A nanobody meets the helices of RimI

Partway along a helix of RimI, the ribosomal protein S18 acetylase from Aliiroseovarius, sits a glycine. With no side chain, it leaves a low spot among leucine, alanine and aromatic neighbors, and charged residues line the edges of this mostly oily patch. Here we follow a nanobody designed against that surface. All the structures and binding outcomes described come from computation, not from experiment.

The target sequence is: MLTIERARFPQDAQIVATLFLGYIAFLFDRSPEERENIQKKYDPDKIDDLVTGFSQIHARPHGDLLLAYHGEKPVGCGMMRMLEDGIAEIQRVFVTDEARGLGAGKALTLALMDQARKDGHSSVRLDTGRALVEASGLYEKLGFKECAPYHQETPYLDHLIRYYERPL

The starting nanobody is: QLQLVESGGGLVQPGGSLRLSCEASGFTTSGPLFGWYRQAPGKQRELVAFILGTGTTGYADSVKGRFTISRDNAKNTVYLQMNSLRPEDTAIYYCAAFDFSDGYLRIYWGKGTPVTVSS

Residues are numbered sequentially along each chain, not by an antibody scheme. The glycine is the target's Gly22, and the nanobody covers it with Phe98 and Leu105 from CDR3, its third binding loop. CDR1 and CDR2 lie against the same helix, with CDR2 reaching toward target Arg35 and Pro44. Each round mutates the current lead, the best design so far, and is judged against it.

Round 1 puts threonine in place of Leu33, methionine in place of Phe50 and leucine in place of Phe100. The set is predicted to be very harmful. Thr33 loses target Leu21, while Leu100 loses target Ala25 and a backbone hydrogen bond to Arg30. Met50 keeps its predecessor's partners. Poorer nonpolar cover of the helix may contribute, but no single mutation can be blamed.

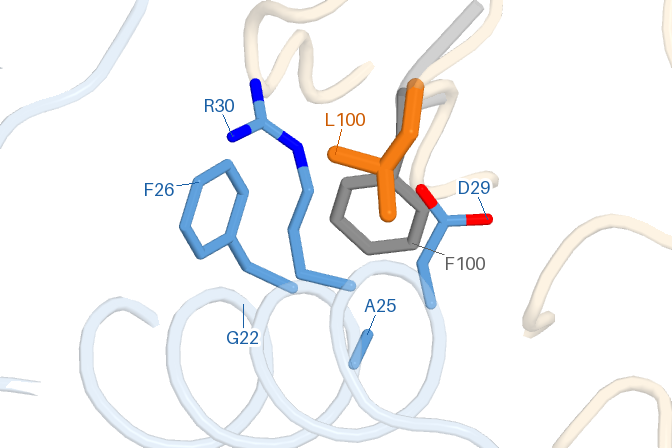
Leucine (orange) in place of Phe100 (gray), with target residues including Ala25, Phe26 and Asp29 in blue. The close-ups each come from a single predicted structure, whose polar contacts are dashed; the description keeps to bonds found in a majority of the models.

Round 2 tries tyrosine in place of both Gly58 and Phe100, which is computed to be strongly unfavorable. Gly58 only grazes target Asp45, and Phe100 rests on target Ala25, Phe26 and Asp29. Both mutations add bulk, but the variant cannot be placed reliably on the target, so crowding is only a guess.

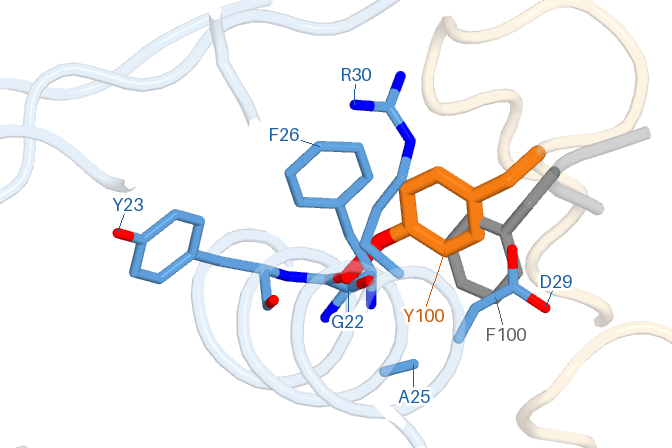
Tyrosine in place of Phe100, near target Ala25, Phe26, Asp29 and Arg30.

Round 3 brings phenylalanine in place of Leu52 and isoleucine in place of Leu105. The pair is predicted to be helpful and gives a new lead. Leu52 packs only against target Phe28, whereas the broader ring also reaches Ala25 and Pro44. Ile105 trades target Phe94 for Phe26, keeping Gly22 and the backbone hydrogen bond with Asp97. Binder Asp61 and Asp102 also escape nearby target aspartates, so both better packing and less repulsion may help.

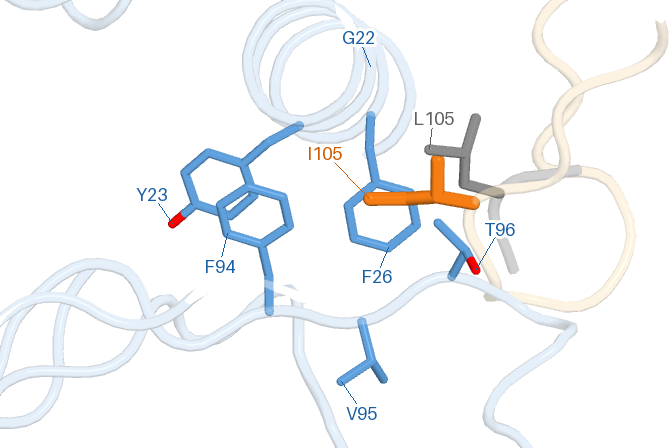
Isoleucine in place of Leu105, among target Gly22, Phe26, Phe94 and Thr96.

In round 4, asparagine in place of Asp102 and threonine in place of Ile105 are predicted to be harmful. Position 102 exchanges a salt bridge with target Arg100 for a hydrogen bond to Asp97. Thr105 keeps the backbone bond but gives up target Gly22, Phe26 and Thr96 for Phe94. A small polar side chain probably fills this greasy hollow poorly.

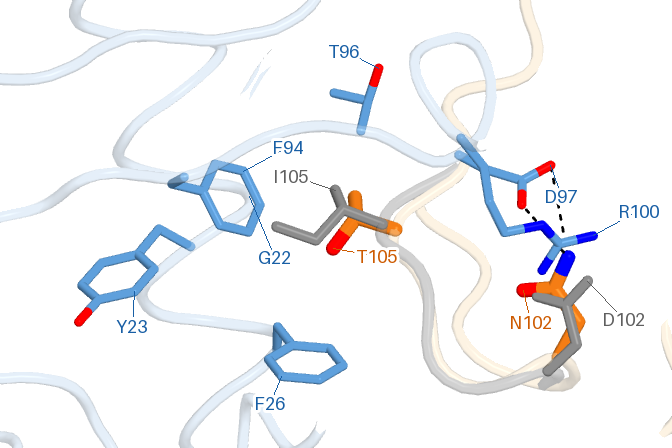
Threonine in place of Ile105 and asparagine in place of Asp102, with target Gly22, Phe94, Asp97 and Arg100.

Round 5 puts leucine in place of Ile105 and serine in place of Arg106. This is predicted to be harmless but no better, so the lead stays. Leu105 still covers target Gly22, while Ser106 loses the salt bridge to target Asp97. That bridge may be worth little, since Arg106 also sits near the target's positive Arg100.

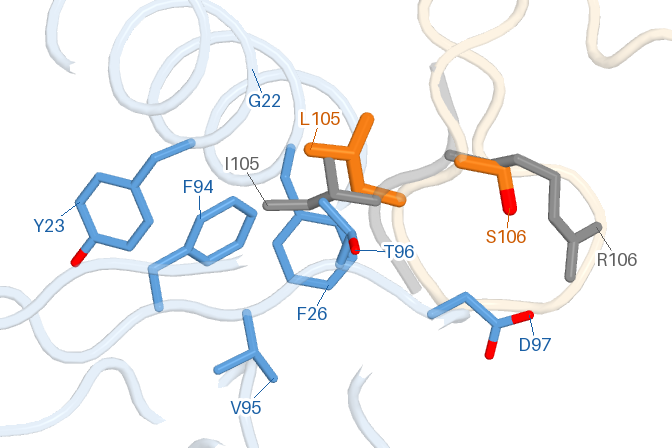
Leucine in place of Ile105 and serine in place of Arg106, beside target Gly22, Phe94 and Asp97.

Round 6 combines lysine in place of Phe52, histidine in place of Thr57 and asparagine in place of Tyr104. The result is computed to be highly unfavorable, with no dependable binding arrangement. In the lead, Phe52 lies against target Ala25, Phe28 and Pro44, nonpolar surroundings likely to suit a charge badly. Thr57 hardly meets the target, while Tyr104 contacts target Asp97, Arg100 and Glu134.

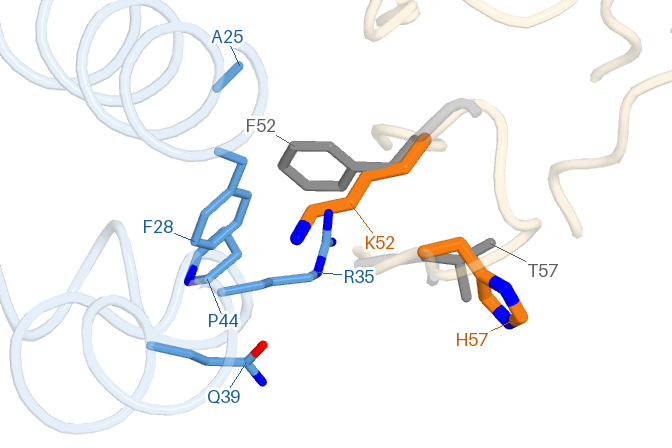
Lysine in place of Phe52 and histidine in place of Thr57, laid onto the earlier pose near target Ala25, Phe28 and Pro44.

Round 7 pairs tyrosine in place of Thr54 with asparagine in place of Tyr104. It is computed to be neutral and is not kept. Tyr54 adds packing against target Phe28 and Arg35. Asn104 swaps a hydrogen bond to target Glu134 for bonds to Asp97 and Arg100. Its acceptance here points suspicion for round 6 toward the CDR2 mutations.

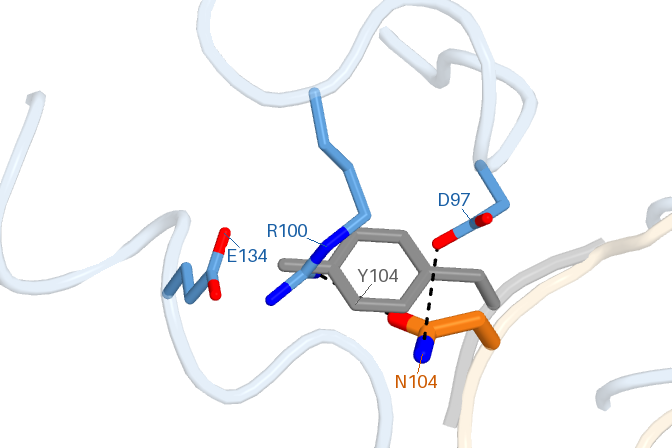
Asparagine in place of Tyr104, with target Asp97, Arg100 and Glu134.

Round 8 introduces isoleucine in place of Gly53 and glycine in place of Phe100. The pair is computed to be favorable, and both join the current lead. Ile53 reaches target Arg35, where glycine had no lasting contact. Gly100 gives up the ring's packing but hydrogen bonds to target Asp29 through its backbone. Binder Pro32 now settles onto target Ala25, Phe28 and Asp29, although binder Phe52 loses its contact with that alanine. Removing the ring seems to let CDR1 approach the helix.

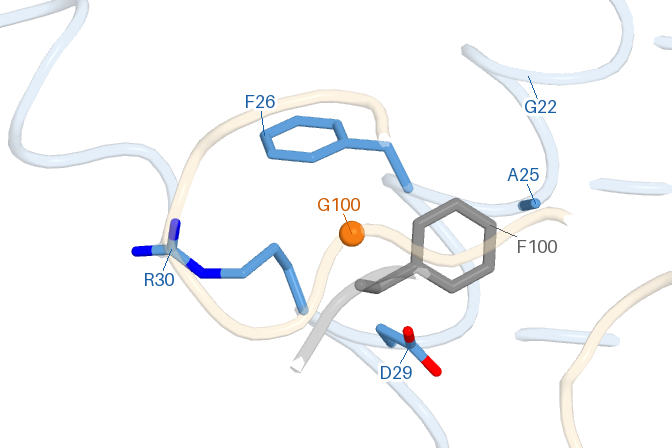
Glycine in place of Phe100, facing target Ala25, Phe26 and Asp29.

Round 9, with arginine in place of Ile105 and serine in place of Arg106, is predicted to be very harmful. No trustworthy complex emerges. In the lead, Ile105 nestles among target Gly22, Tyr23, Phe26, Phe94, Val95 and Thr96. Since Ser106 is tolerated in round 5, forcing a long, charged side chain into this hollow is the likelier problem.

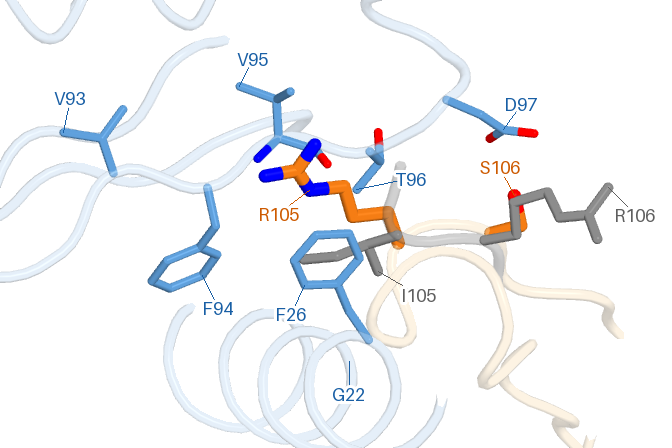
Arginine in place of Ile105 and serine in place of Arg106, laid onto the earlier pose by target Gly22, Phe26, Phe94 and Asp97.

Round 10 puts aspartate in place of Ser101 and alanine in place of Arg106, and is computed to be unfavorable. Position 101 loses its backbone hydrogen bond to target Asp29, and Ala106 scarcely reaches target Asp97. Binder Pro32 also lets go of target Phe28 and Asp29. Repulsion between the new aspartate and target Asp29 is one possible cause.

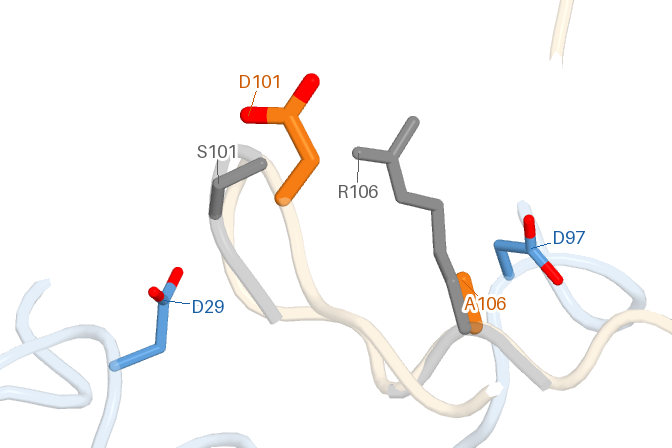
Aspartate in place of Ser101 and alanine in place of Arg106, with target Asp29 and Asp97.

In round 11, glutamine in place of Thr57 and phenylalanine in place of Tyr104 are predicted to be harmless, leaving the lead unchanged. Position 57 only brushes target Asp45 either way. Phe104 keeps the packing against target Val95, Thr96, Asp97 and Arg100, suggesting that the tyrosine hydroxyl is dispensable.

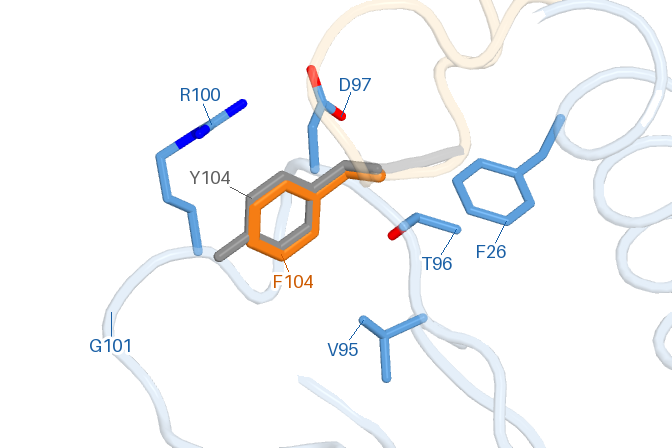
Phenylalanine in place of Tyr104, against target Val95, Thr96, Asp97 and Arg100.

Round 12 tries methionine in place of Ile53 and tyrosine in place of Phe98. The pair is computed to be strongly unfavorable. Met53 loses target Arg35, and its neighbor Thr54 loses a hydrogen bond to target Gln39. Tyr98 stays over target Gly22 but shifts from Thr18 to Leu21. A hydroxyl may fit poorly so close to the helix, though the loosened CDR2 could matter as much.

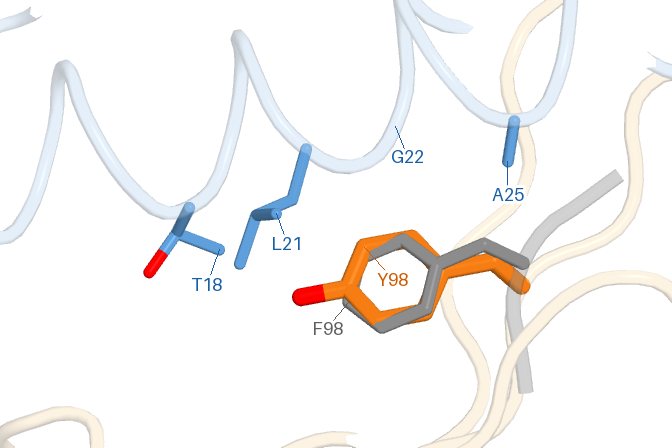
Tyrosine in place of Phe98, over target Thr18, Leu21, Gly22 and Ala25.

Round 13 brings tyrosine in place of Ser101 and glutamate in place of Tyr104. The change is computed to be neutral and is set aside. Glu104 forms a salt bridge with target Arg100 but lies near the negative Asp97, effects that may cancel. Tyr101 loses the backbone bond to target Asp29, so that bond looks inessential.

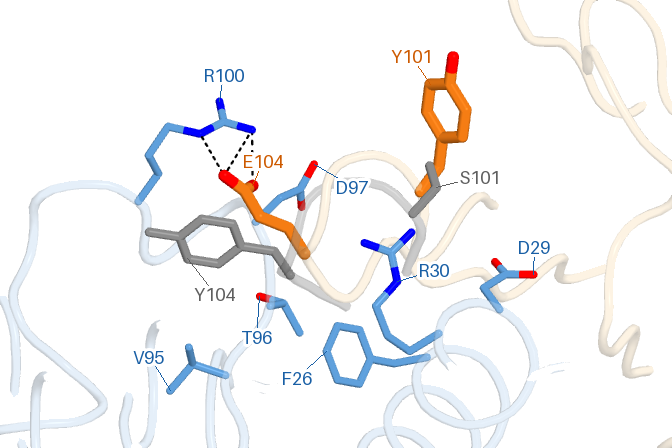
Glutamate in place of Tyr104 and tyrosine in place of Ser101, with target Asp29, Asp97 and Arg100.

Round 14 uses tyrosine in place of Phe50 and leucine in place of Ile105. It is predicted to be harmless, without displacing the lead. Tyr50 adds hydrogen bonds to the target backbone at Pro44, Asp45 and Ile47. Leu105 loses target Tyr23, Phe94 and Val95, including the backbone bond to that valine. A gain in one loop may offset a loss in the other.

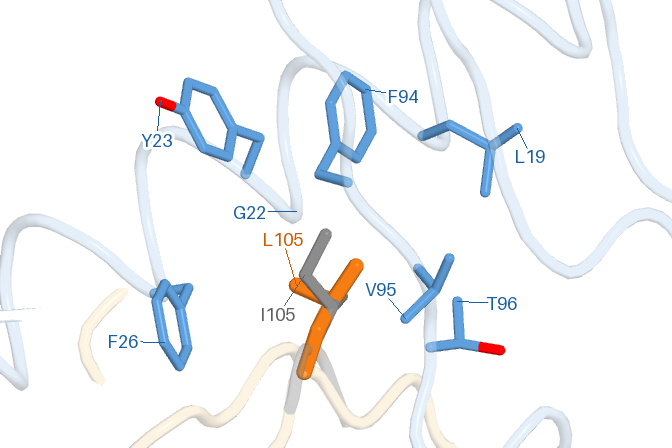
Leucine in place of Ile105, among target Gly22, Tyr23, Phe26 and Phe94.

In round 15, isoleucine in place of Leu33 and arginine in place of Phe98 are predicted to be very harmful. The variant finds no convincing position on the target. In the lead, Leu33 covers target Leu21 and Ala25, and Phe98 covers target Thr18 and Gly22. Burying arginine against this uncharged stretch is a plausible cause, but Ile33 may contribute.

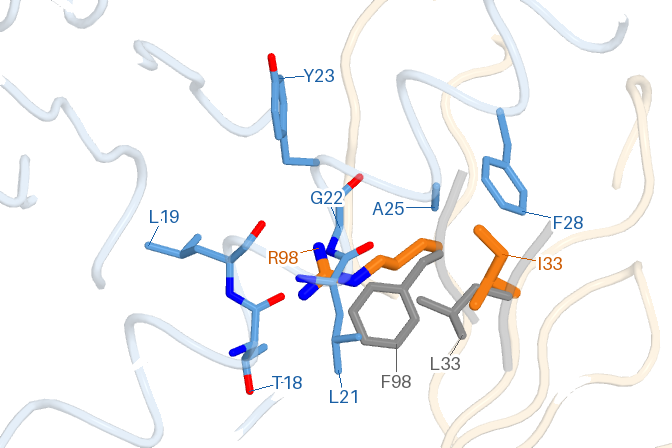
Arginine in place of Phe98 and isoleucine in place of Leu33, laid onto the earlier pose along target Thr18, Leu21, Gly22 and Ala25.

Round 16 puts serine in place of Ile53 and phenylalanine in place of Gly100, which is computed to be unfavorable. Ser53 loses target Arg35. The ring regains target Ala25, Phe26 and Asp29, while binder Pro32 leaves the helix. This near reversal of round 8 supports the idea that the ring and the proline compete for one surface.

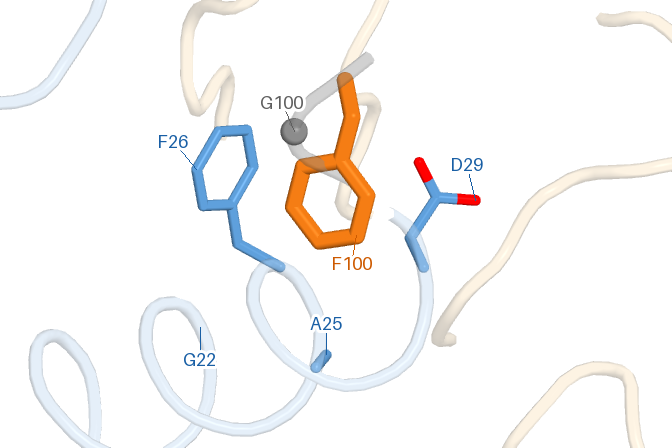
Phenylalanine in place of Gly100, beside target Ala25, Phe26 and Asp29.

Round 17 combines valine in place of Thr56, arginine in place of Asp99 and glycine in place of Asp102. The set is predicted to be helpful and becomes the current lead. Asp99 sits near the like charge of target Asp29, whereas Arg99 packs against that residue and forms a salt bridge. Val56 keeps target Pro44 but drops a hydrogen bond to Gln39, and position 102 makes little contact either way. Turning repulsion into attraction is the most natural explanation, though it is not tested alone.

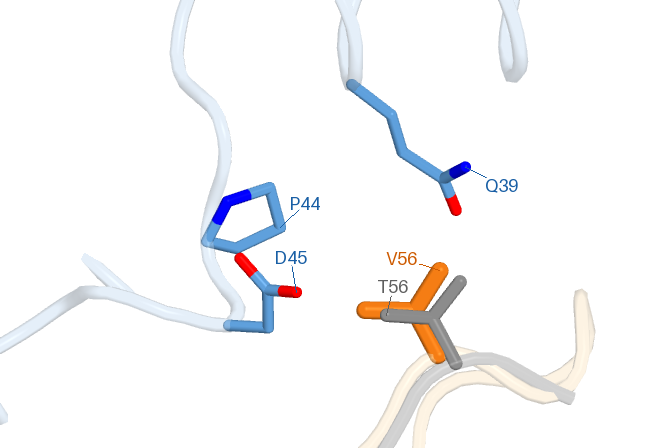
Valine in place of Thr56, near target Gln39, Pro44 and Asp45.

Round 18 tries valine in place of Leu33, phenylalanine in place of Ile53 and glutamine in place of Thr54. The result is computed to be neutral, and the lead stands. Val33 keeps target Ala25 and trades Leu21 for Phe28. Phe53 and Gln54 only skim the target, losing packing on its Arg35 and the hydrogen bond to its Gln39. The contacts do not explain why this costs so little.

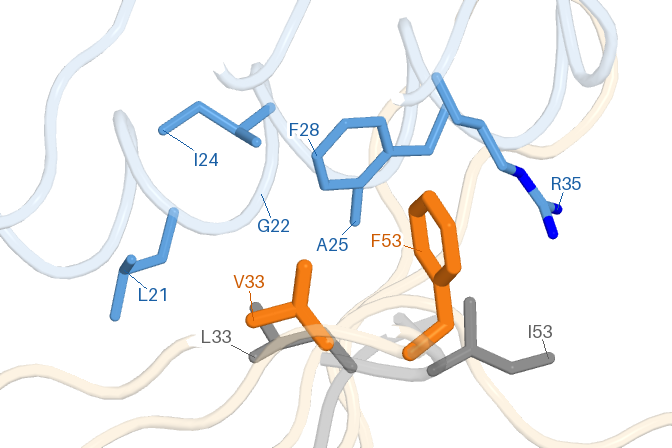
Valine in place of Leu33 and phenylalanine in place of Ile53, with target Leu21, Ala25, Phe28 and Arg35.

The best design overall comes from round 17 and carries the new residues Phe52, Ile53, Val56, Arg99, Gly100, Gly102 and Ile105. It is computed to be far more favorable than the start, with a confidently predicted interface.

Its sequence is: QLQLVESGGGLVQPGGSLRLSCEASGFTTSGPLFGWYRQAPGKQRELVAFIFITGVTGYADSVKGRFTISRDNAKNTVYLQMNSLRPEDTAIYYCAAFRGSGGYIRIYWGKGTPVTVSS

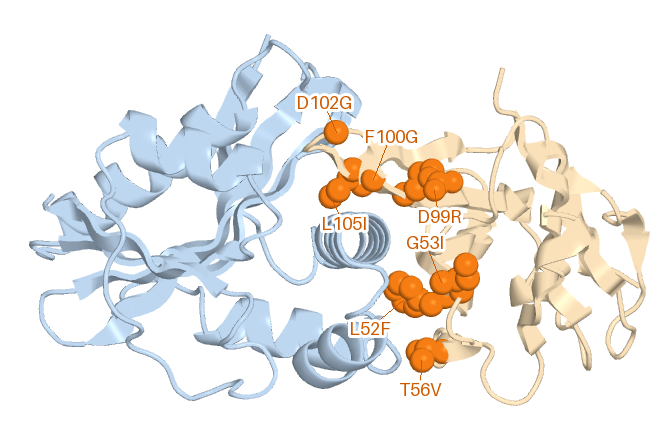
The final complex, with the target pale blue, the nanobody pale orange and side chains that differ from the start as orange spheres.

Against this target, the predictions favor a nonpolar core over the helix around its Gly22. Binder position 105 suits isoleucine or leucine, with its backbone bonded to target Asp97. Phenylalanine suits binder positions 98 and 52, an aromatic ring suits 50, and leucine or valine serves at 33. Every variant with a charge at binder position 52, 98 or 105 fares very badly, and threonine at 33 or 105 and tyrosine at 98 also look best avoided. Because the mutations come in groups, these assignments remain inferences.

Near target Asp29, the predictions favor a binder with arginine at 99, no aspartate at 99 or 101, and glycine at 100, which appears to leave room for its Pro32. Binder Ile53 suits the edge by target Arg35, while binder positions 54, 104 and 106 can accept varied side chains. The favored binder fits the oily center closely and keeps its charges at the rim, facing opposite ones.